# Designing a minibinder against replication factor C subunit 1

The target is a domain of human replication factor C subunit 1, the large subunit of the clamp loader that places PCNA on DNA.

Target sequence: GSSGSSGKALGSKEIPKGAENCLEGLIFVITGVLESIERDEAKSLIERYGGKVTGNVSKKTNYLVMGRDSGQSKSDKAAALGTKIIDEDGLLNLIRTMPGKKSKYEIAVETE

The binder is a helical miniprotein of 70 residues.

Starting sequence: NLLMDKMYVRIVRNGVKLIRESKNMTAKQAYDIYDYGEGLADLVETEEAKEELKKLLKRAYRIIREKYRQ

Predicted structure:
């Protein structure tokens, strides 16, 4: 039976599966309201993949994840420091595309 | 130090109250107050202040989400 007709839910985004530790060494700050995930969920996702989330933009911050209704203080600081600004889609794409981190033990010695 | 940490907590606590009680505040203004509080949370040194600010900021975020339902 095809009684289960479905309109696809708008704004629904599947969380990508990224490579293990793909965000290792990256520091993020979140501002505003993200489209499909809560701020706490975004923090957990970043930390799951080895990233770090701080409450303030600094010289060490790699990305500012900016959503709707973001305040001015974090975005101004990011612009002043040259911090890369991305949105929720950008964060998810980083997870989707960044290579995994392997053990330092496996740095190739065979390089000529 | 301890005195600065207590002042930061007080500022954030007052920010939560302002967000909750203001009738004319926009979502953008509310998140700006919240973001300022997050910045202060990075400056506190004691674990007690860090934990208190974490609680206050979670409360503020929930209030903003409910108040400005999107």
């Amino acid at each position: 039976g095809s009684s289960g007709s479905s309109g696809k839910a708008l704004g629904s985004k599947e969380i990508p599966k990224g490579a293990e530790n793909c965000l290792e060494g990256l520091i993020f700050v979140i501002t505003g309201v993200l489209e499909s995930i809560e701020r706490d969920e975004a923090k957990s996702l970043i930390e799951r993949y080895g990233g770090k989330v701080t409450g303030n933009v600094s010289k060490k911050t790699n990305y500012l994840v900016m959503g709707r209704d973001s305040g001015q203080s974090k975005s101004d600081k990011a612009a002043a420091l040259g911090t890369k600004i991305i949105d929720e889609d950008g964060l998810l794409n980083l997870i989707r595309t960044m290579p995994g981190k392997k053990s330092k033990y496996e740095i190739a010695v065979e390089t000529e | 130090n301890l005195l600065m940490d207590k002042m930061y907590v007080r500022i954030v606590r007052n920010g939560v109250k302002l967000i909750r009680e203001s009738k004319n505040m926009t979502a953008k203004q509310a998140y700006d107050i919240y973001d300022y509080g997050e910045g202060l949370a990075d400056l506190v040194e004691t674990e007690e202040a860090k934990e208190e600010l974490k609680k206050l900021l979670k409360r503020a975020y929930r209030i903003i989400r409910e108040k400005y339902r999107q």

The site on the target is built largely from loops, G32–L34, I37–E38, G55–N56 and R68–G71. Around them lie the strand residues I30, T31 and T54 and two helical patches, one with R39, D40 and K43 and the other with Q72, S73 and K74.

All structures and binding outcomes here come from computation, and none has been measured. Each step mutates the baseline, meaning the best design so far, and is judged against it. The starting design is the first baseline, and it has no reliable modelled position on the target.

## Step 1: E38I and R65Q

This pair is predicted to be deleterious. It removes an acid from helix 2 of the binder and a positive charge from helix 3. Neither the baseline nor the variant docks convincingly, so there are no contacts to explain the drop, and both mutations are discarded.

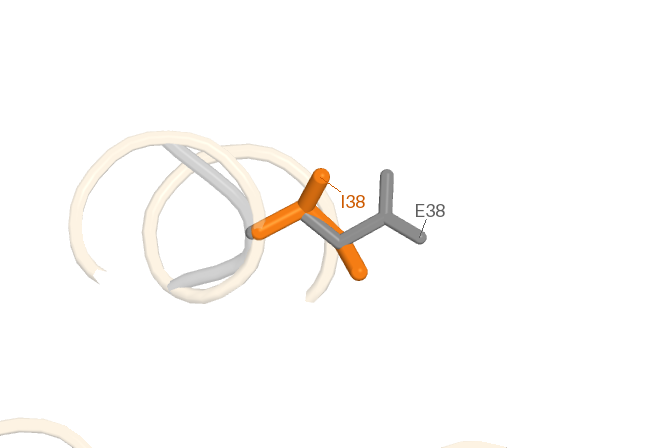
E38I, with the old binder laid onto the new pose and no target residue near enough to draw; in the close-ups, old side chains are gray, new ones orange and target residues blue. Only one of the repeated predictions is pictured each time, with dashes for its possible hydrogen bonds; a bond that most other predictions lack is treated as absent in the text.

## Step 2: A27G and E38D

With A27G and E38D the design ranks lower. Both shorten side chains on binder helix 2, the first removing a methyl group and the second keeping the charge but reducing its reach. The placement stays uncertain, and the loss cannot be assigned to either. Neither is kept.

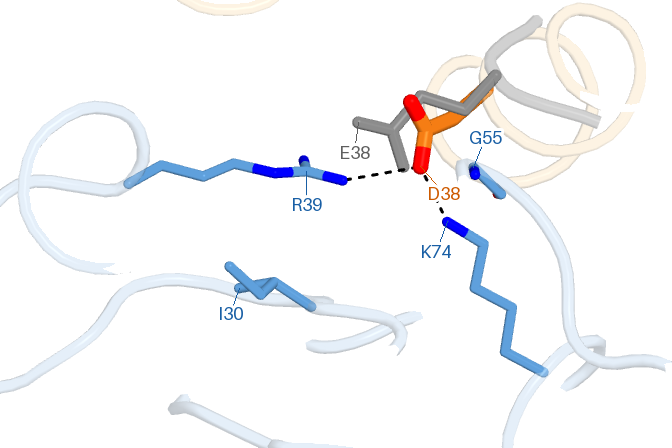
E38D with target residues I30, R39, G55 and K74.

## Step 3: E38R and Y61I

Predicted binding is reduced by E38R with Y61I. One reverses a charge on binder helix 2, and the other exchanges an aromatic ring on helix 3 for a branched aliphatic group. There is still no trustworthy interface to interpret, and the baseline stands.

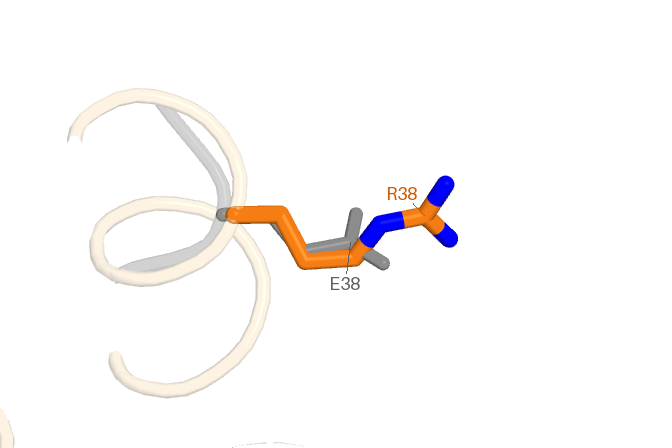
E38R, with the old binder superposed on the new pose and no target residue close enough to show.

## Step 4: D32E and D35E

Together these mutations are predicted to be neutral. Each lengthens an acid on binder helix 2 by a methylene. Since the binder is poorly placed both before and after, this says little about which length a formed interface would prefer. Both aspartates stay.

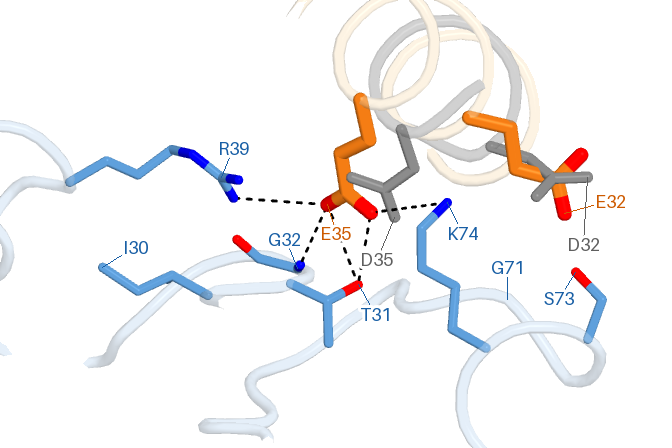
D32E and D35E with target residues I30, T31, G32, R39, G71, S73 and K74.

## Step 5: E38D and D42E

This exchange is computed to be unfavorable. The binder keeps its net charge, with one acid shortened and another lengthened a turn further along helix 2. Every variant so far that replaces binder E38 has fallen behind, which hints that it matters, but each carries a second mutation and none has a dependable pose. The pair is dropped.

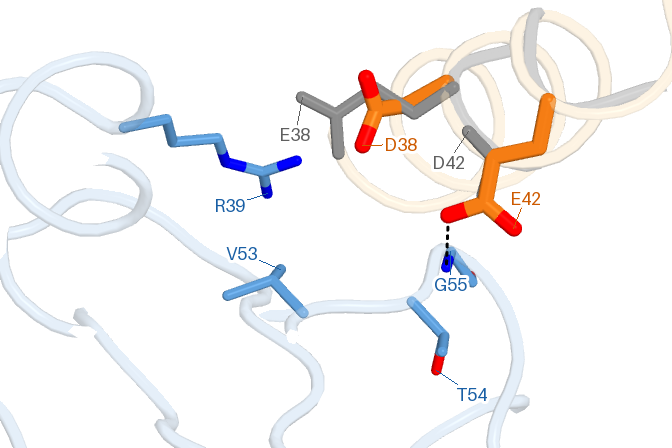
E38D and D42E with target residues R39, V53, T54 and G55, the old binder laid onto the new pose.

## Step 6: K28L

K28L is predicted to impair binding. It puts a hydrophobic side chain in place of a flexible, charged one early in binder helix 2. The leucine alone accounts for the result, although the unresolved docking offers no structural reason. The lysine is retained.

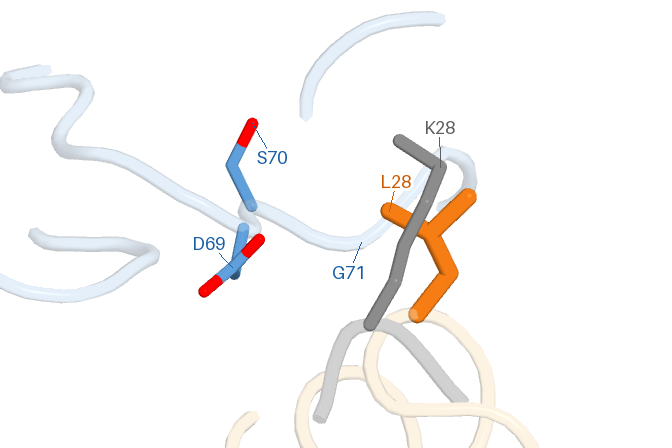
K28L with target residues D69, S70 and G71.

## Step 7: D35Q

The D35Q variant ranks lower. A longer, neutral amide replaces an acid in the middle of binder helix 2. Lengthening this residue while keeping its charge made little difference in step 4, albeit alongside D32E, so the charge may be what counts. No credible pose is available to check this, and the aspartate stays.

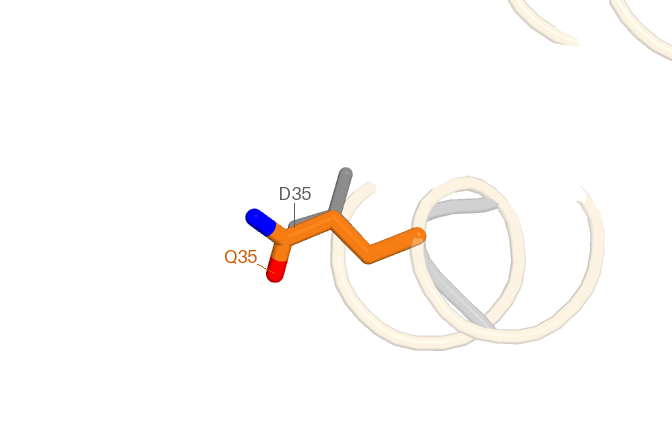
D35Q, with the old binder overlaid on the new pose and no target residue within drawing distance.

## Step 8: Y31M

Y31M is predicted to improve binding greatly. The binder now settles into a defined position, with M31 of helix 2 lying against target G32, S70 and G71.

Two of those three residues are glycines, so this patch is mostly exposed backbone. A flexible, unbranched methionine can mold itself to such a surface, whereas the rigid tyrosine ring plausibly keeps the helix from seating. That explanation is an inference, but the gain belongs to this one mutation, and it enters the baseline.

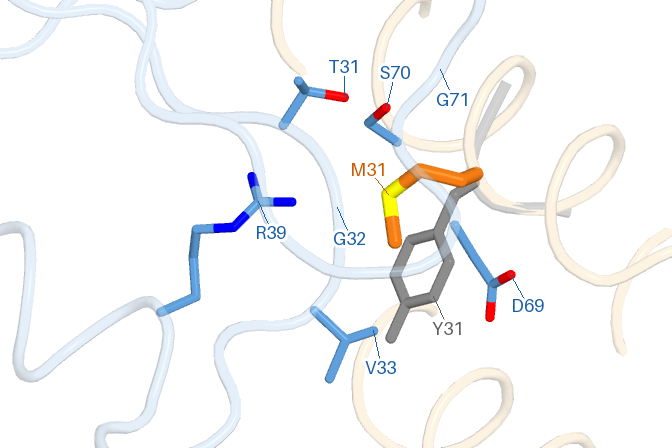
Y31M with target residues T31, G32, V33, R39, D69, S70 and G71.

## Step 9: A27G and Y61E

This combination is computed to be strongly favorable. Binder A27 rests against target D69, and the glycine that replaces it only grazes that residue. On helix 3, binder Y61 lies against target V33 and R39. The glutamate instead sits against target E38 and R39 and hydrogen bonds to the R39 backbone. Target R39 is near the start of a helix, where free backbone NH groups suit a carboxylate.

The neighboring contacts rearrange too. Binder R65 gives up its salt bridge to target E38 and hydrogen bonds to the backbone of target L34 and I37, while binder K58 takes over the pairing with target E38. Helix 3 thus appears better anchored, though the glycine may also help by making room. The contributions cannot be separated, and both mutations are carried forward.

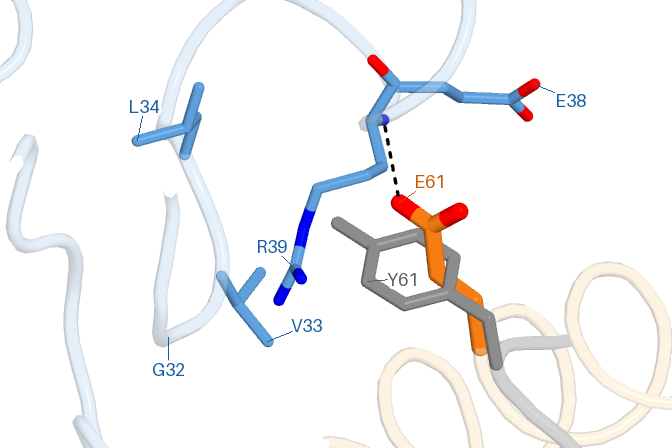
Y61E with target residues G32, V33, L34, E38 and R39.

## Step 10: E38A and Y68F

Predicted binding is sharply reduced by this pair. In the baseline, binder E38 forms salt bridges with target R39 and K74 and lies against target G55. Alanine has neither the charge nor the reach, and makes only glancing contact with G55 and K74. Binder residue 68, in the terminal loop, is marginal either way, brushing target D69 as tyrosine and R68 and D69 as phenylalanine.

Elsewhere, binder K28 loses its hydrogen bond to the target S70 backbone, and binder R65 comes away from target E38. The lost salt bridges are the likeliest cause, in keeping with the earlier variants at binder position 38, although Y68F is not tested alone. Both mutations are set aside.

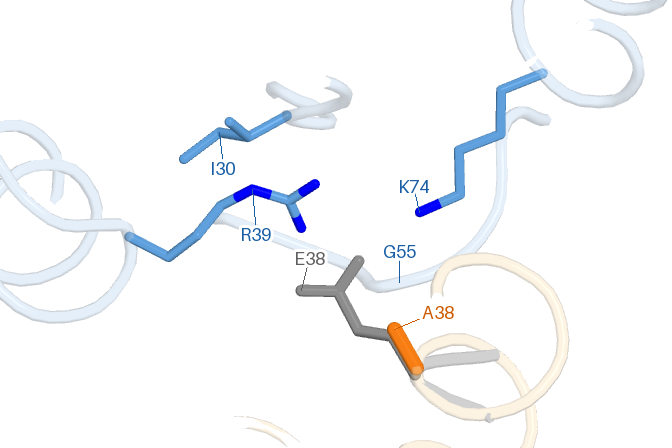
E38A with target residues I30, R39, G55 and K74.

## Step 11: K28N and R69P

These mutations are predicted to be beneficial. Binder K28 hydrogen bonds to the target S70 backbone and leans on target Q72. Asparagine keeps the hydrogen bond and nestles against target D69 instead. A short polar side chain may make that bond at less cost in flexibility, and the leucine of step 6 has no polar group to offer.

In the binder's terminal loop, R69 has no persistent partner, and proline just brushes target R68. Both mutations also remove positive charge from a binder facing several basic residues, so either could contribute. Both join the baseline.

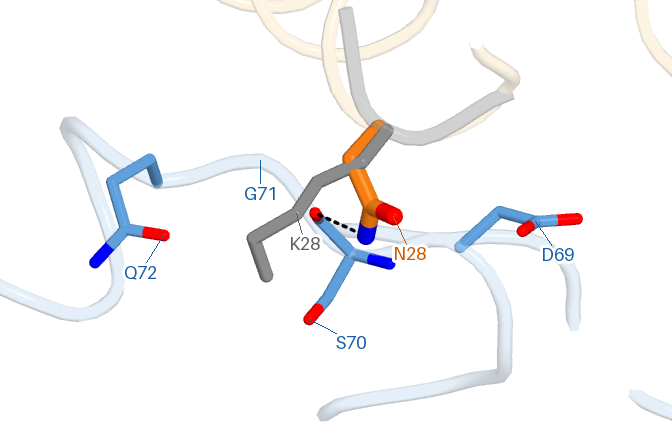
K28N with target residues D69, S70, G71 and Q72.

## Step 12: G27Y and Q70F

The design with these two aromatics ranks far lower. Binder G27 scarcely reaches target D69, whereas tyrosine lies against target V33, R68 and D69 and hydrogen bonds to the backbone of V33 and R68. At the binder's C terminus, Q70 rests on target R68, and phenylalanine adds target V33 and E35.

The new contacts come at a price. Binder N28 loses both its contact with target D69 and its bond to the S70 backbone, and binder M31 also parts from D69. The added bulk probably wedges the start of helix 2 away from the target loop. The baseline is unchanged.

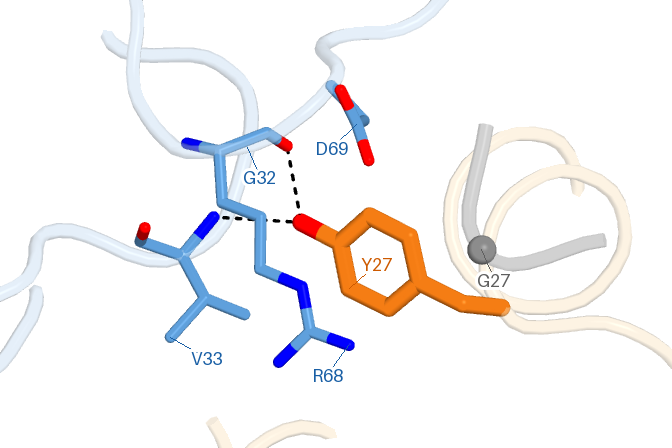
G27Y with target residues G32, V33, R68 and D69.

## Step 13: M31Y and D32R

This pair is predicted to be strongly deleterious, and the binder no longer docks reliably. In the baseline, binder M31 covers target G32, D69, S70 and G71. Binder D32 sits against target G71 and Q72 and hydrogen bonds to the backbone of Q72 and S73, as an aspartate does when capping the start of a helix.

Arginine is poorly suited to that role, and the tyrosine reverses the gain of step 8. Either could be enough to unseat the binder, and neither is kept.

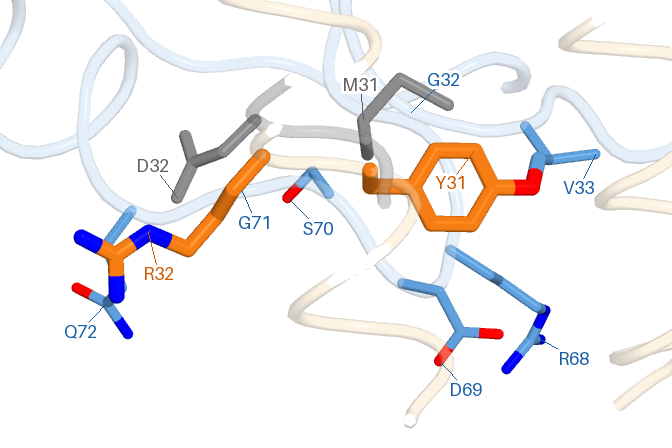
M31Y and D32R with target residues G32, V33, R68, D69, S70, G71 and Q72.

## Step 14: M31T and R65K

M31T with R65K is computed to be highly unfavorable. Threonine at binder position 31 still touches target S70 and G71 and gains a hydrogen bond to the D69 backbone, but it no longer covers target G32 as methionine does.

Lysine at binder position 65 stays against target V33 and forms a salt bridge with target E38, yet loses the arginine's bonds to the L34 and I37 backbone. Binder E61 also slips off target E38. A single amino group seems a poor substitute for a guanidinium that can span neighboring carbonyls, though the shorter residue at 31 may cost as much. Both mutations are rejected.

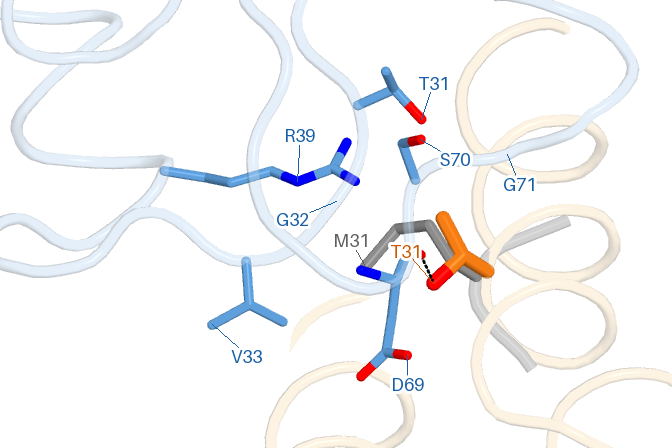
M31T with target residues T31, G32, V33, R39, D69, S70 and G71.

## Step 15: D35N and E61K

These mutations are predicted to impair binding severely, and they leave the binder's position undefined. In the baseline, binder D35 hydrogen bonds to target T31 and forms salt bridges with target R39 and K74. Asparagine keeps the shape but lacks the charge, echoing D35Q.

Binder E61 lies against target E38 and R39 and bonds to the R39 backbone. Lysine cannot accept that hydrogen bond and would bring positive charge toward the arginine. Both mutations plausibly disrupt the network around target R39, and both acids are retained.

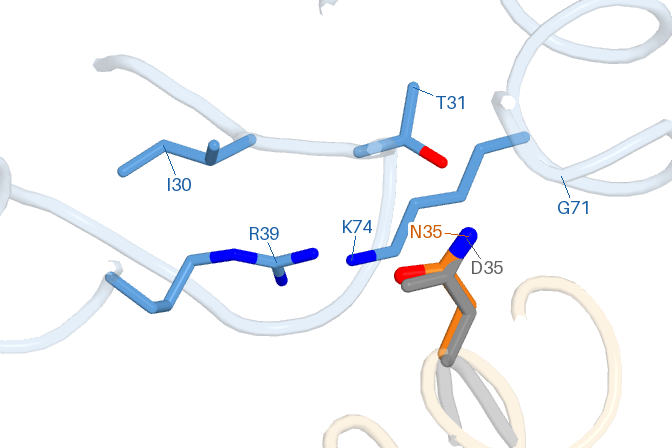
D35N with target residues I30, T31, R39, G71 and K74, the variant laid onto the earlier design's pose.

## Step 16: G27H

Predicted binding is greatly reduced by G27H. The binder's glycine makes only slight contact with target D69, yet histidine in its place leaves the complex without a dependable pose. This single mutation supports the reading of step 12: the position probably needs to stay small so that helix 2 can lie close to the target. Glycine remains.

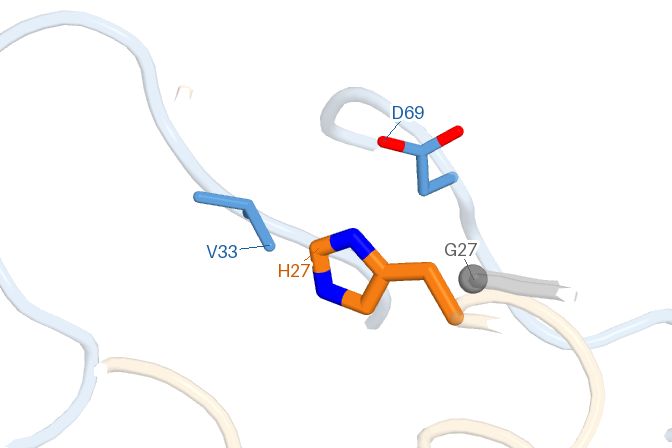
G27H with target residues V33 and D69.

## The final design

The best design is the baseline from step 11, which carries A27G, K28N, Y31M, Y61E and R69P. It ranks far higher than the start, and its interface is predicted with confidence.

Final sequence: NLLMDKMYVRIVRNGVKLIRESKNMTGNQAMDIYDYGEGLADLVETEEAKEELKKLLKRAERIIREKYPQ

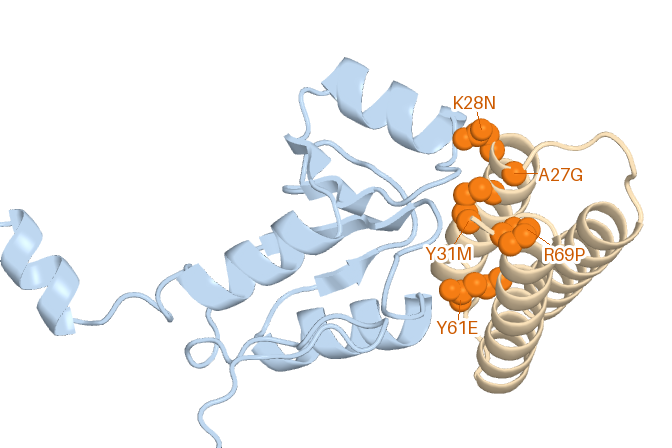
The whole final complex, with the target in pale blue, the binder in pale orange and the side chains that differ from the start as orange spheres.

## What this target wants from a binder

The predictions favor a helix that fits closely against the target's D69–G71 loop. That means a very small residue at binder position 27, a short polar one at 28 to bond to the target S70 backbone, and a flexible hydrophobic one at 31. Methionine at 31 is the clearest single gain. Aspartate at binder position 32 meets the backbone of target Q72 and S73.

Further along, the models favor acids facing the target's basic patch. Binder D35 and E38 both pair with target R39 and K74, and E38 also reaches target K43 in the final model. Binder Y34 rests on target R39, while binder G39 and D42 hydrogen bond to target N56 and G55, respectively, though these roles are not tested individually.

On helix 3, the favored arrangement has glutamate at binder position 61 for the target R39 backbone, arginine at 65 for the backbone of target L34 and I37, and lysine at 58 pairing with target E38 and D40.

The predictions argue against rings at binder positions 27 and 31, leucine at 28, and neutralizing or reversing the acids at 32, 35, 38 and 61, although much of that evidence comes from paired mutations. They also warn against judging a mutation by its own new contacts, since a side chain can gain partners while its neighbors lose theirs.